The starting design is an antibody Fv modelled against a DUF2188 domain-containing protein from Caulobacter, where it sits across several strands and the loops that join them. All structures and effects described here come from computational prediction, and none has been confirmed by experiment.

Target: MPAASRNDVSRTVSTFPAVSLLRIEPLNGGWVLFCDRNALAQIFRSGAEAERQARRQARVLASCGFVPRLAVVDRAGNLTRVRL

Starting design: VH: QVQLTESGPGLVAPSQSLSITCTVSGFSLAFYYMHWVRQPPGKGLEWLVVIRYDGRKNYNSALKSRLSISKDNSKSQVFLKMNSLQTDDTAMYYCAREGEDGYWGQGTTLTVSS VL: DIELTQSPATLSVTPGDSVSLSCRASQSVDFALHWYQQKSHESPRLLIKYAESLLSGIPSRFSGSGSGTDFTLSINSVETEDFGMYFCQQGNRVPLTFGGGTKLEIK

Backbone model:
Amino acid sequence: MPAASRNDVSRTVSTFPAVSLLRIEPLNGGWVLFCDRNALAQIFRSGAEAERQARRQARVLASCGFVPRLAVVDRAGNLTRVRL
Amino acid sequence: QVQLTESGPGLVAPSQSLSITCTVSGFSLAFYYMHWVRQPPGKGLEWLVVIRYDGRKNYNSALKSRLSISKDNSKSQVFLKMNSLQTDDTAMYYCAREGEDGYWGQGTTLTVSS
Amino acid sequence: DIELTQSPATLSVTPGDSVSLSCRASQSVDFALHWYQQKSHESPRLLIKYAESLLSGIPSRFSGSGSGTDFTLSINSVETEDFGMYFCQQGNRVPLTFGGGTKLEIK
């Protein structure tokens, strides 16, 4: 948004950016990219492919006003954030 | 239109086993993580287990020796089994769907008493 | 296991007051901290996900902040429907854990 406009004229109740999490998880024989926002999974043969798609989806989410976050979920169920 | 409904035995004697079923509608179990969480009367929430959309599982380590989880995607059901019940297993048992909307069932009460 | 410590245990307020509820984690949970409301005889209701994301249908008087180990749920101008229990929950490390809760009650 332009710095000069600052959107002061669109004053409303306080709003917070909505975080949308993208998760990359191991799957037998590959990797799954899961987008929590739409609950849809995409399957990839490699983690690198899953990450490239995750970064593309993150750019789309950001263009729509969301705060994209990316994490890898290990086999124990633990999350590790991946910087976008 | 998403619904989760738990059903279980209500009252069970100590040392017996618990079987609870979560029946879901409005979504497919093939695409979601499903959790079991319990709440003793007047107390906080304790996470028990998750089953991932691909069937893999993660257990609360404190309870892992007594818990098992499974699901049947075609019946839209998730199953929790707990062995060697004690009176302190008395609680409300909830199933919950992971996701942005945070759906929980209404819960089913288990009382473990002689 | 990550312990979540909520304070205060009880918060007595008059409708119209603004309040803040604290949740502190024993180790970093990054952004994976969620807030629930639970009223008597009801299932938990998710209010805020990932520390700050307000769920659809939750009034804008609710807000969340924090990262790492220190998190806050704020209610601007408490309404009578807001009284009940509030729990935080971390989703960063297995086992997933909940805080002990803060009871918000009418003074």
């Amino acid at each position: 948004m332009p710095a000069a406009s600052r959107n002061d004229v669109s004053r409303t109740v306080s709003t917070f950016p909505a975080v949308s999490l993208l998760r990359i998880e191991p799957l037998n024989g590959g990797w799954v990219l899961f987008c929590d926002r739409n609950a849809l999974a995409q399957i990839f043969r490699s983690g690198a492919e899953a990450e490239r798609q995750a970064r593309r989806q993150a750019r789309v989410l950001a263009s729509c006003g969301f705060v994209p976050r990316l994490a890898v979920v290990d086999r124990a169920g633990n999350l590790t954030r991946v910087r976008l | 239109q998403v619904q989760l409904t738990e059903s279980g035995p209500g009252l069970v004697a100590p040392s017996q086993s618990l079987s609870i079923t979560c029946t879901v509608s409005g979504f497919s179990l093939a695409f979601y993580y499903m959790h079991w969480v319990r709440q003793p009367p007047g107390k906080g929430l304790e996470w028990l287990v998750v089953i991932r959309y691909d069937g893999r599982k993660n257990y609360n380590s404190a309870l892992k020796s007594r818990l098992s989880i499974s699901k049947d995607n075609s019946k839209s059901q998730v199953f929790l089994k707990m062995n060697s019940l004690q009176t302190d297993d008395t609680a409300m048992y909830y199933c919950a769907r992971e996701g942005e909307d945070g759906y929980w069932g209404q819960g089913t009460t288990l009382t473990v008493s002689s | 296991d990550i312990e979540l410590t909520q304070s205060p245990a009880t918060l007595s307020v008059t409708p119209g007051d603004s309040v803040s509820l604290s949740c502190r984690a024993s180790q970093s949970v990054d952004f994976a901290l969620h807030w629930y409301q639970q009223k008597s005889h009801e299932s938990p209701r998710l209010l805020i996900k990932y520390a700050e994301s307000l769920l659809s249908g939750i009034p804008s008087r609710f807000s969340g902040s924090g990262s790492g180990t220190d998190f806050t749920l704020s209610i601007n101008s408490v309404e009578t429907e807001d009284f009940g229990m509030y729990f935080c929950q971390q989703g960063n490390r297995v086992p997933l854990t909940f805080g002990g809760g803060t009871k918000l009650e009418i003074k």

Numbering is sequential along each chain. Binder residues carry the prefix VH or VL, and residues without a prefix belong to the target. VH Y33 and VH Y53 hydrogen bond to E25, VH E98 pairs with R23, and CDR-H2 reaches the backbone of R75 and A76. VL F31 and VL Y50 cover L21, VL D30 and VL E52 pair with R81 and R69, and CDR-L3 runs along G77 to L79. This design is the first lead, and each trial is built on and compared with the current lead.

Trial 1, VH E100->Y, is computed to be favorable. The glutamate in CDR-H3 lies against the loop residues D36 and R37 without forming a salt bridge. Tyrosine keeps both contacts and adds a hydrogen bond to R37 and a backbone-to-backbone bond with D36, while VL Y50 settles against D36. A neutral ring probably suits this mixed-charge loop because it offers surface and a polar tip without repelling the aspartate. The variant becomes the current lead.

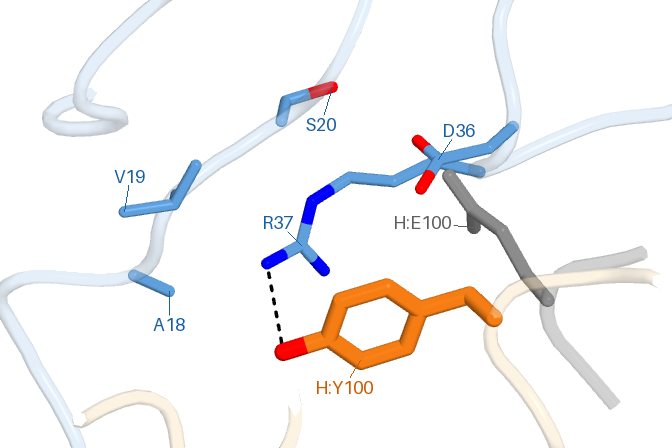
VH E100->Y near target D36 and R37, with the old side chain in gray, the new one in orange and target residues in blue. Throughout, dashed lines are the polar contacts of just the one model drawn; a bond that most other predictions lack is treated as absent in the text.

Trial 2, VH Y32->L + VH Y100->N + VL D30->I + VL S53->T, is predicted to bind much worse. VH L32 loses the contact with A39, and VH N100 no longer holds D36 or R37. VL I30 still touches R81 but cannot form the salt bridge. VL T53 keeps the bond to the V19 backbone while leaving A18, and VL Y50 lets go of D36. The losses are too widespread to assign to one edit.

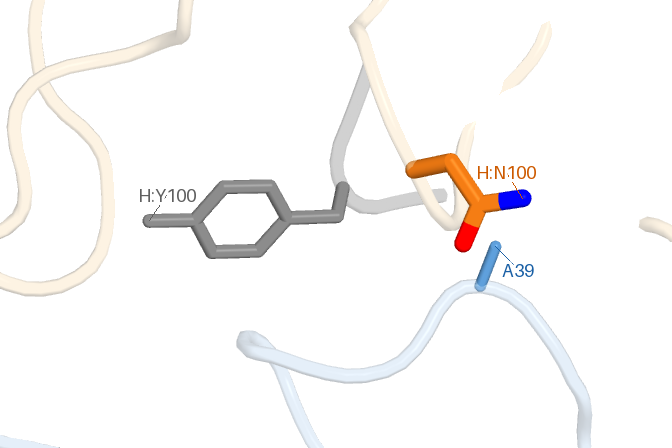
VH Y100->N with target A39, the old binder laid onto the new pose.

Trial 3, VH Y33->W + VL S53->T + VL L55->M, gives a poorer predicted binder. In CDR-H1, tryptophan spreads over R23 and E25 but lacks the tyrosine's hydrogen bond to E25, and the salt bridge from VH E98 to R23 disappears. VL T53 reproduces the serine's contacts, and VL position 55 stays off the target. The lost polar contacts may account for the decline.

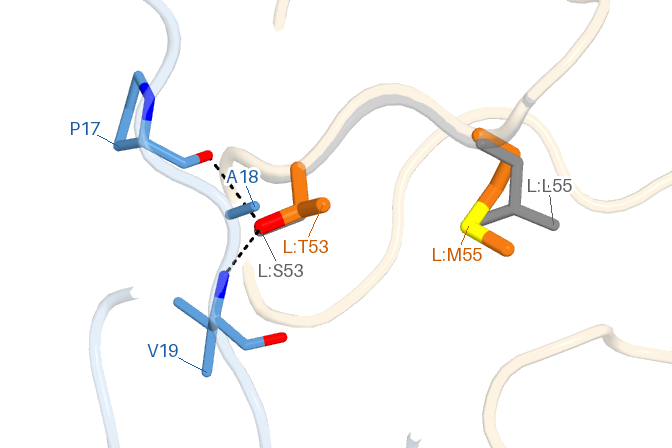
VL S53->T and VL L55->M near target P17, A18 and V19.

Trial 4, VH Y33->W + VH Y53->F + VL A32->V, is predicted to bind better. VH W33 again covers R23 and E25. VH F53 in CDR-H2 keeps V32 and adds A41, nonpolar partners suited to a ring without a hydroxyl, and VL V32 just reaches L79. Elsewhere, VH F31 meets L40, VH R56 meets E25 and VL E52 meets P17. Broader packing is a plausible cause, although the tryptophan also appears in the poorer trial 3 and no edit is isolated. All three edits carry forward.

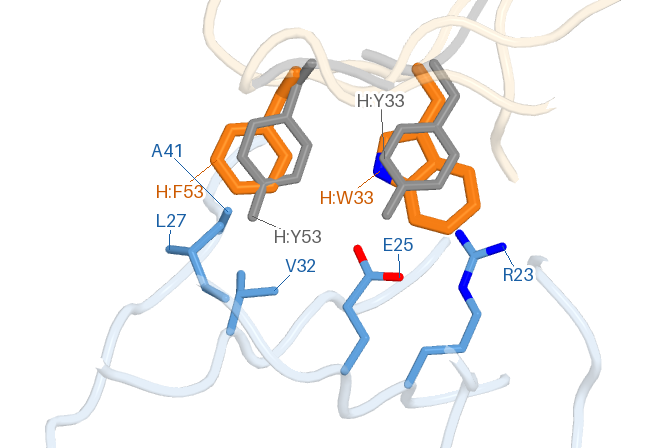
VH Y33->W and VH Y53->F among target R23, E25, V32 and A41.

Trial 5, VL E52->D, is computed to be neutral. The shorter acid in CDR-L2 leaves P17 and only grazes V19, and VL S53 loses a hydrogen bond to the P17 backbone. These contacts seem to contribute little, and the current lead stands.

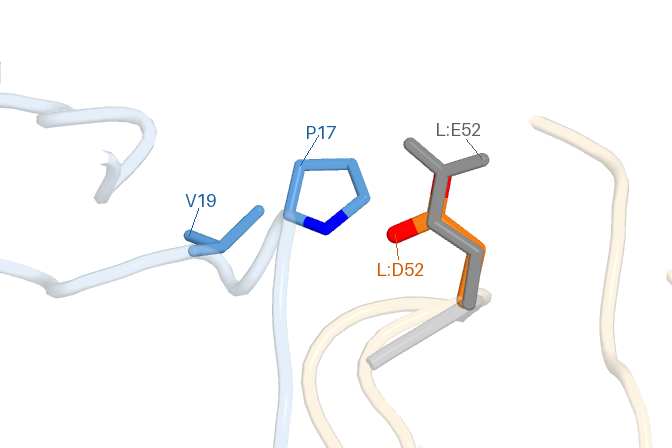
VL E52->D beside target P17 and V19.

Trial 6, VH D54->E + VH Y100->L + VL D30->N, is computed to be strongly unfavorable. VH E54 still touches L27 but brings its negative charge close to E25, and VH R56 loses its salt bridge there and sits near the like-charged R75. VH L100 contacts D36 and R37 without the tyrosine's hydrogen bonds. VL N30 reduces the salt bridge with R81 to a hydrogen bond. Poorer charge matching and lost bonds probably outweigh new contacts with V73 and D74.

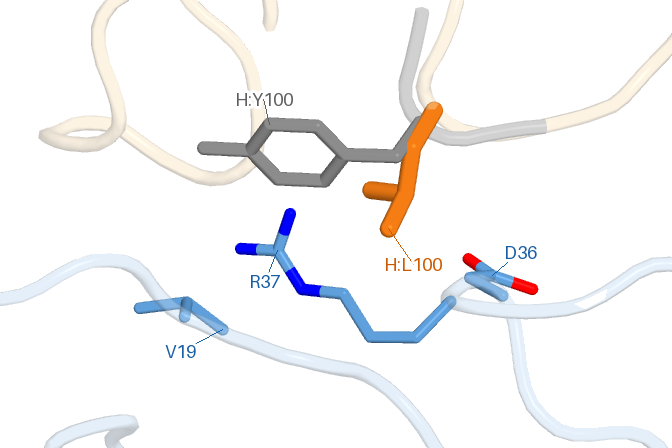
VH Y100->L near target V19, D36 and R37.

Trial 7, VH G99->I + VL Y50->I + VL G91->N, yields a far poorer predicted binder. The variant cannot be placed reliably on the target, so its contacts are unknown. In the current lead, VL Y50 spans V19, L21 and D36 and hydrogen bonds to D36, which an isoleucine side chain cannot do. The two glycines lie at the margins of D36 and L79, where larger residues might crowd the interface or distort their loops.

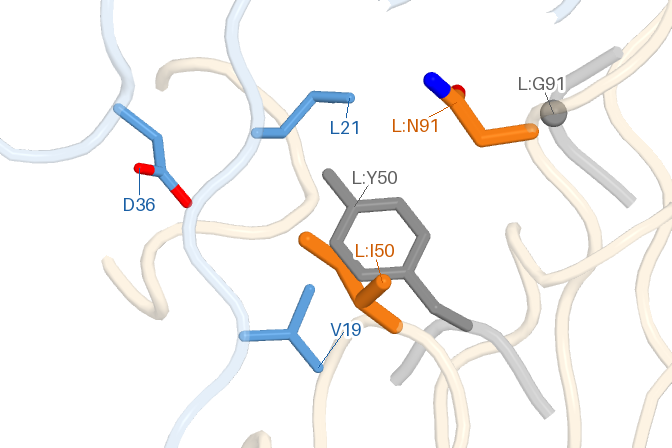
VL Y50->I and VL G91->N with target V19, L21 and D36.

Trial 8, VH W33->Y + VH E98->K + VH Y100->E, is predicted to bind worse. VH Y33 regains its hydrogen bond to E25 but gives up R23. VH K98 replaces the acidic partner of R23 with a like charge and makes no lasting contact. VH E100 loses R37 and the hydrogen bonds and places an acid beside D36. That reversion agrees with trial 1, though the other edits may share the cost.

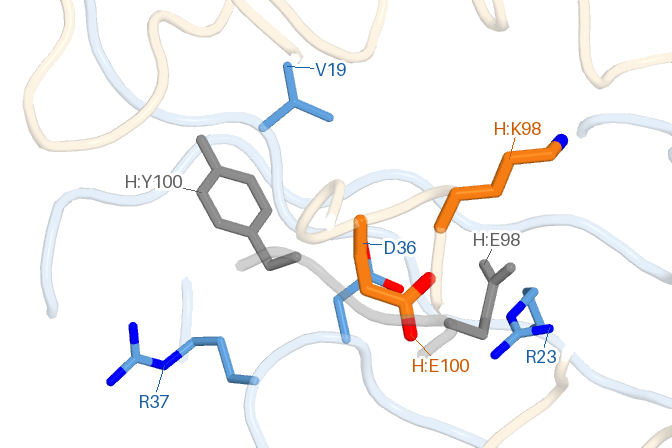
VH Y100->E and VH E98->K near target R23, D36 and R37.

Trial 9, VH F31->N + VH R56->I + VL N92->K + VL L96->Q, produces a better predicted binder. VH N31 withdraws from A39 and L40 and only brushes F34. VH I56 keeps a nonpolar contact with L27 but gives up the arginine's bonds to E25 and the P26 backbone. VH W33 now hydrogen bonds to E25 and reaches V73, and VH R52 bonds to the D74 backbone. VL K92 keeps the backbone pairing with L79 and adds a further bond to that backbone, while VL Q96 stays off the target.

The gain comes despite the loss of the VH E98 salt bridge, the VH Y100 backbone bond and the VH F53 contact with A41. A closer fit around E25 and V73 may compensate, but the contacts do not single out an edit. All four enter the current lead.

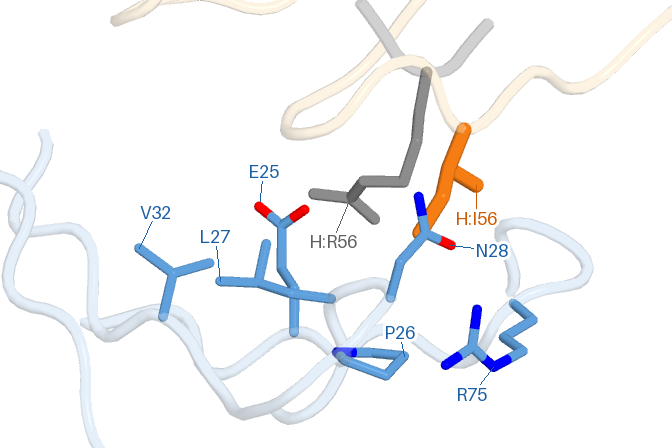
VH R56->I near target E25, P26, L27 and R75.

Trial 10, VH F53->W + VL F31->Y + VL Y50->W + VL S53->A, is predicted to bind far worse. No dependable arrangement of the complex emerges. The edits enlarge rings that rest on E25, V32 and F34 (VH F53), on L21, R69 and R81 (VL F31), and on V19, L21 and D36 (VL Y50). They also remove the VL S53 hydroxyl that bonds to the V19 backbone. Crowding is possible, but there are no modelled contacts to confirm it.

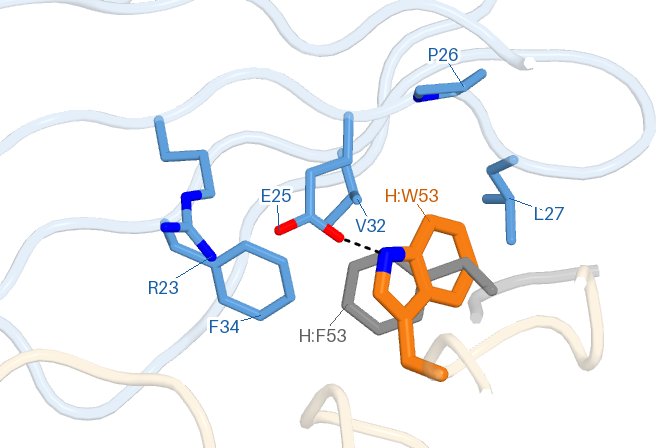
VH F53->W among target E25, L27, V32 and F34.

Trial 11, VH A30->T + VH W33->R + VH D54->G + VL K92->I, leaves predicted binding about the same. VH R33 trades the tryptophan's broad contact for a salt bridge with E25, at the price of lying near R23, which pairs again with VH E98. VH G54 loses the hydrogen bonds with N28, VL I92 rests against L79, and VH position 30 remains out of contact. Gains and losses may cancel, and the current lead is unchanged.

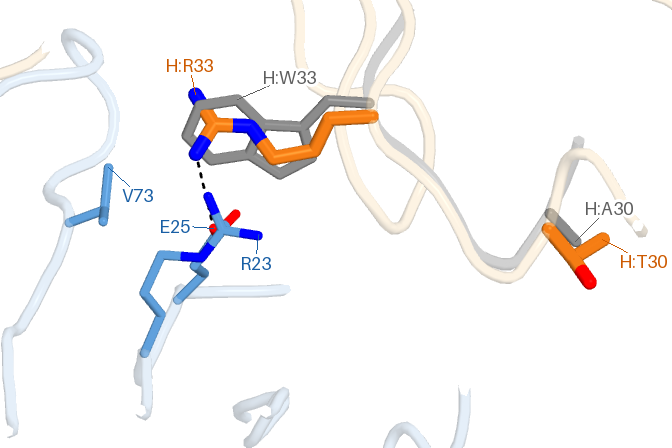
VH W33->R and VH A30->T with target R23, E25 and V73.

Trial 12, VL K92->I alone, is also computed to be neutral. Isoleucine exchanges the lysine's extra hydrogen bond for nonpolar contact with L79, while VL V32 loses its own contact there. The backbone pairing with L79 persists with asparagine, lysine and isoleucine, which suggests that the main chain matters most at this CDR-L3 position. The lysine stays.

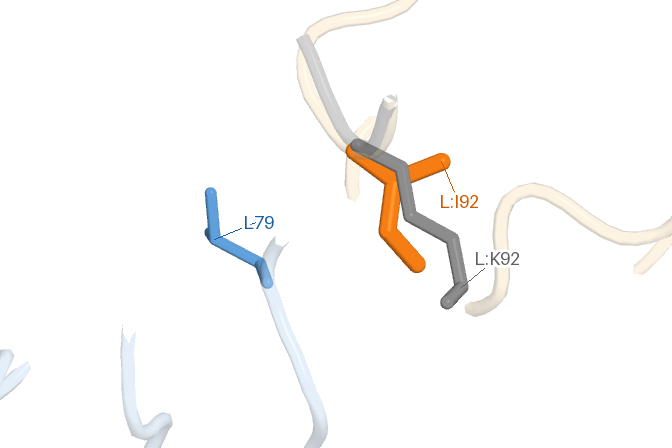
VL K92->I beside target L79.

Trial 13, VH I56->V + VH N58->R + VL S53->G + VL V94->M, is computed to be unfavorable. The binder shifts on the target. VH V56 falls short of L27, and VL G53 loses the bond to V19, while VL M94 preserves the contacts with G77 and N78. VH R58 abandons hydrogen bonds to the R75 and A76 backbone for a salt bridge with E25, and VH W33 loses R23, V73 and its bond to E25. The new charge pair apparently does not make up for the disruption.

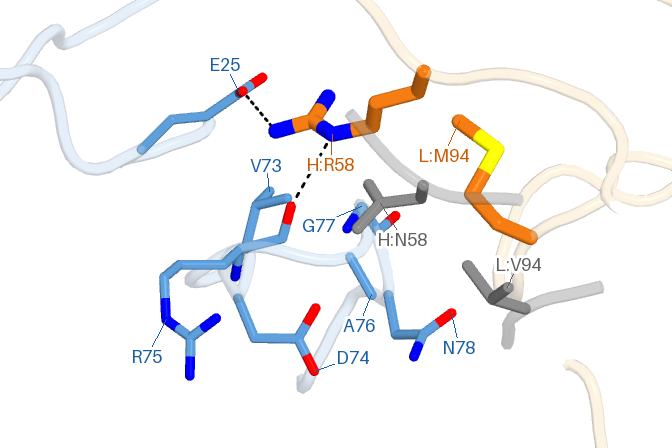
VH N58->R and VL V94->M near target E25 and the stretch from V73 to N78.

Trial 14, VH N31->F + VL E52->Y + VL V94->Y, gives a much poorer predicted binder. Its position on the target is uncertain, so contacts cannot explain the result. VH F31 was present in earlier leads, which casts more suspicion on the tyrosines. They replace VL E52 beside V19 and the compact VL V94 against G77, where room may be limited.

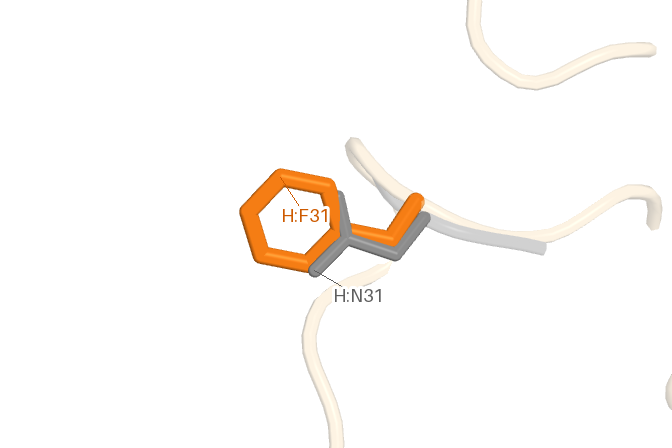
VH N31->F with the variant laid onto the earlier design's pose and no target residue close enough to draw.

Trial 15, VH N31->Y + VH F53->S + VH Y100->D, is predicted to bind much worse. VH Y31 gains A41, but VH S53 leaves V32 and F34 uncovered, and neighboring VH D54 loses its bonds with N28. VH D100 forms a salt bridge with R37 but loses D36, against which VL Y50 also no longer rests. Removing two aromatic rings probably costs more than the new contacts return.

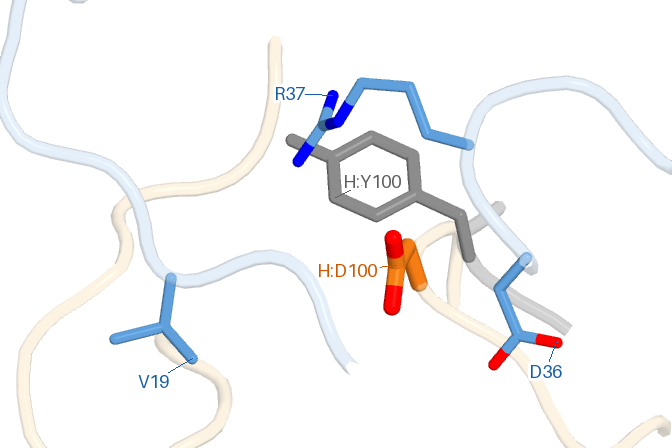
VH Y100->D near target V19, D36 and R37.

The best design is the lead from trial 9, a far better predicted binder than the start, with a confidently modelled interface. It carries VH F31->N + VH Y33->W + VH Y53->F + VH R56->I + VH E100->Y + VL A32->V + VL N92->K + VL L96->Q.

Final design: VH: QVQLTESGPGLVAPSQSLSITCTVSGFSLANYWMHWVRQPPGKGLEWLVVIRFDGIKNYNSALKSRLSISKDNSKSQVFLKMNSLQTDDTAMYYCAREGYDGYWGQGTTLTVSS VL: DIELTQSPATLSVTPGDSVSLSCRASQSVDFVLHWYQQKSHESPRLLIKYAESLLSGIPSRFSGSGSGTDFTLSINSVETEDFGMYFCQQGKRVPQTFGGGTKLEIK

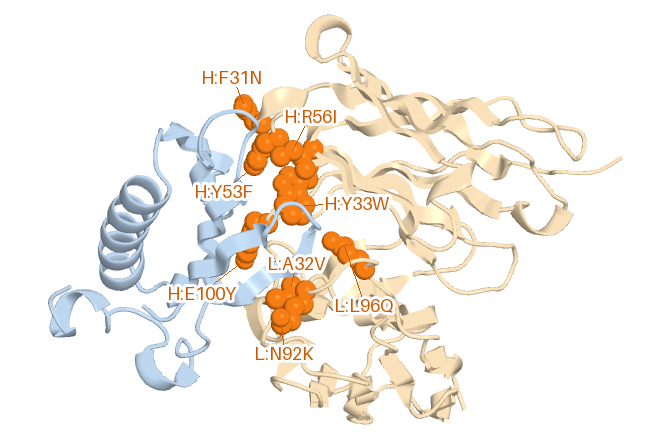
The whole final complex, with the target in pale blue, the binder in pale orange and the side chains that differ from the start as orange spheres.

Against this target, the predictions favor aromatic coverage of the strands, supported by hydrogen bonds to exposed backbone. The clearest preference, and the only gain traced to a single edit, is tyrosine at VH 100 against D36 and R37. On evidence from combined edits, the predictions also favor phenylalanine at VH 53 over V32 and F34, and phenylalanine at VL 31 and tyrosine at VL 50 over L21 and its neighbors. VH 33 carries tryptophan across R23, E25 and V73, although arginine is tolerated in one combination.

Around these rings, the favored design keeps an acid at VL 30 for R81, isoleucine at VH 56 for L27, and small polar residues at VH 58 and VL 53 for the target backbone. CDR-L3 pairs with N78 and L79 through its main chain, and VL 92 accepts either lysine or isoleucine. The predictions argue against acids at VH 100 and, less directly, against shrinking or enlarging the rings at VH 53 and VL 50, filling the glycines at VH 99 and VL 91, or giving up broad contact and backbone bonds for a lone salt bridge.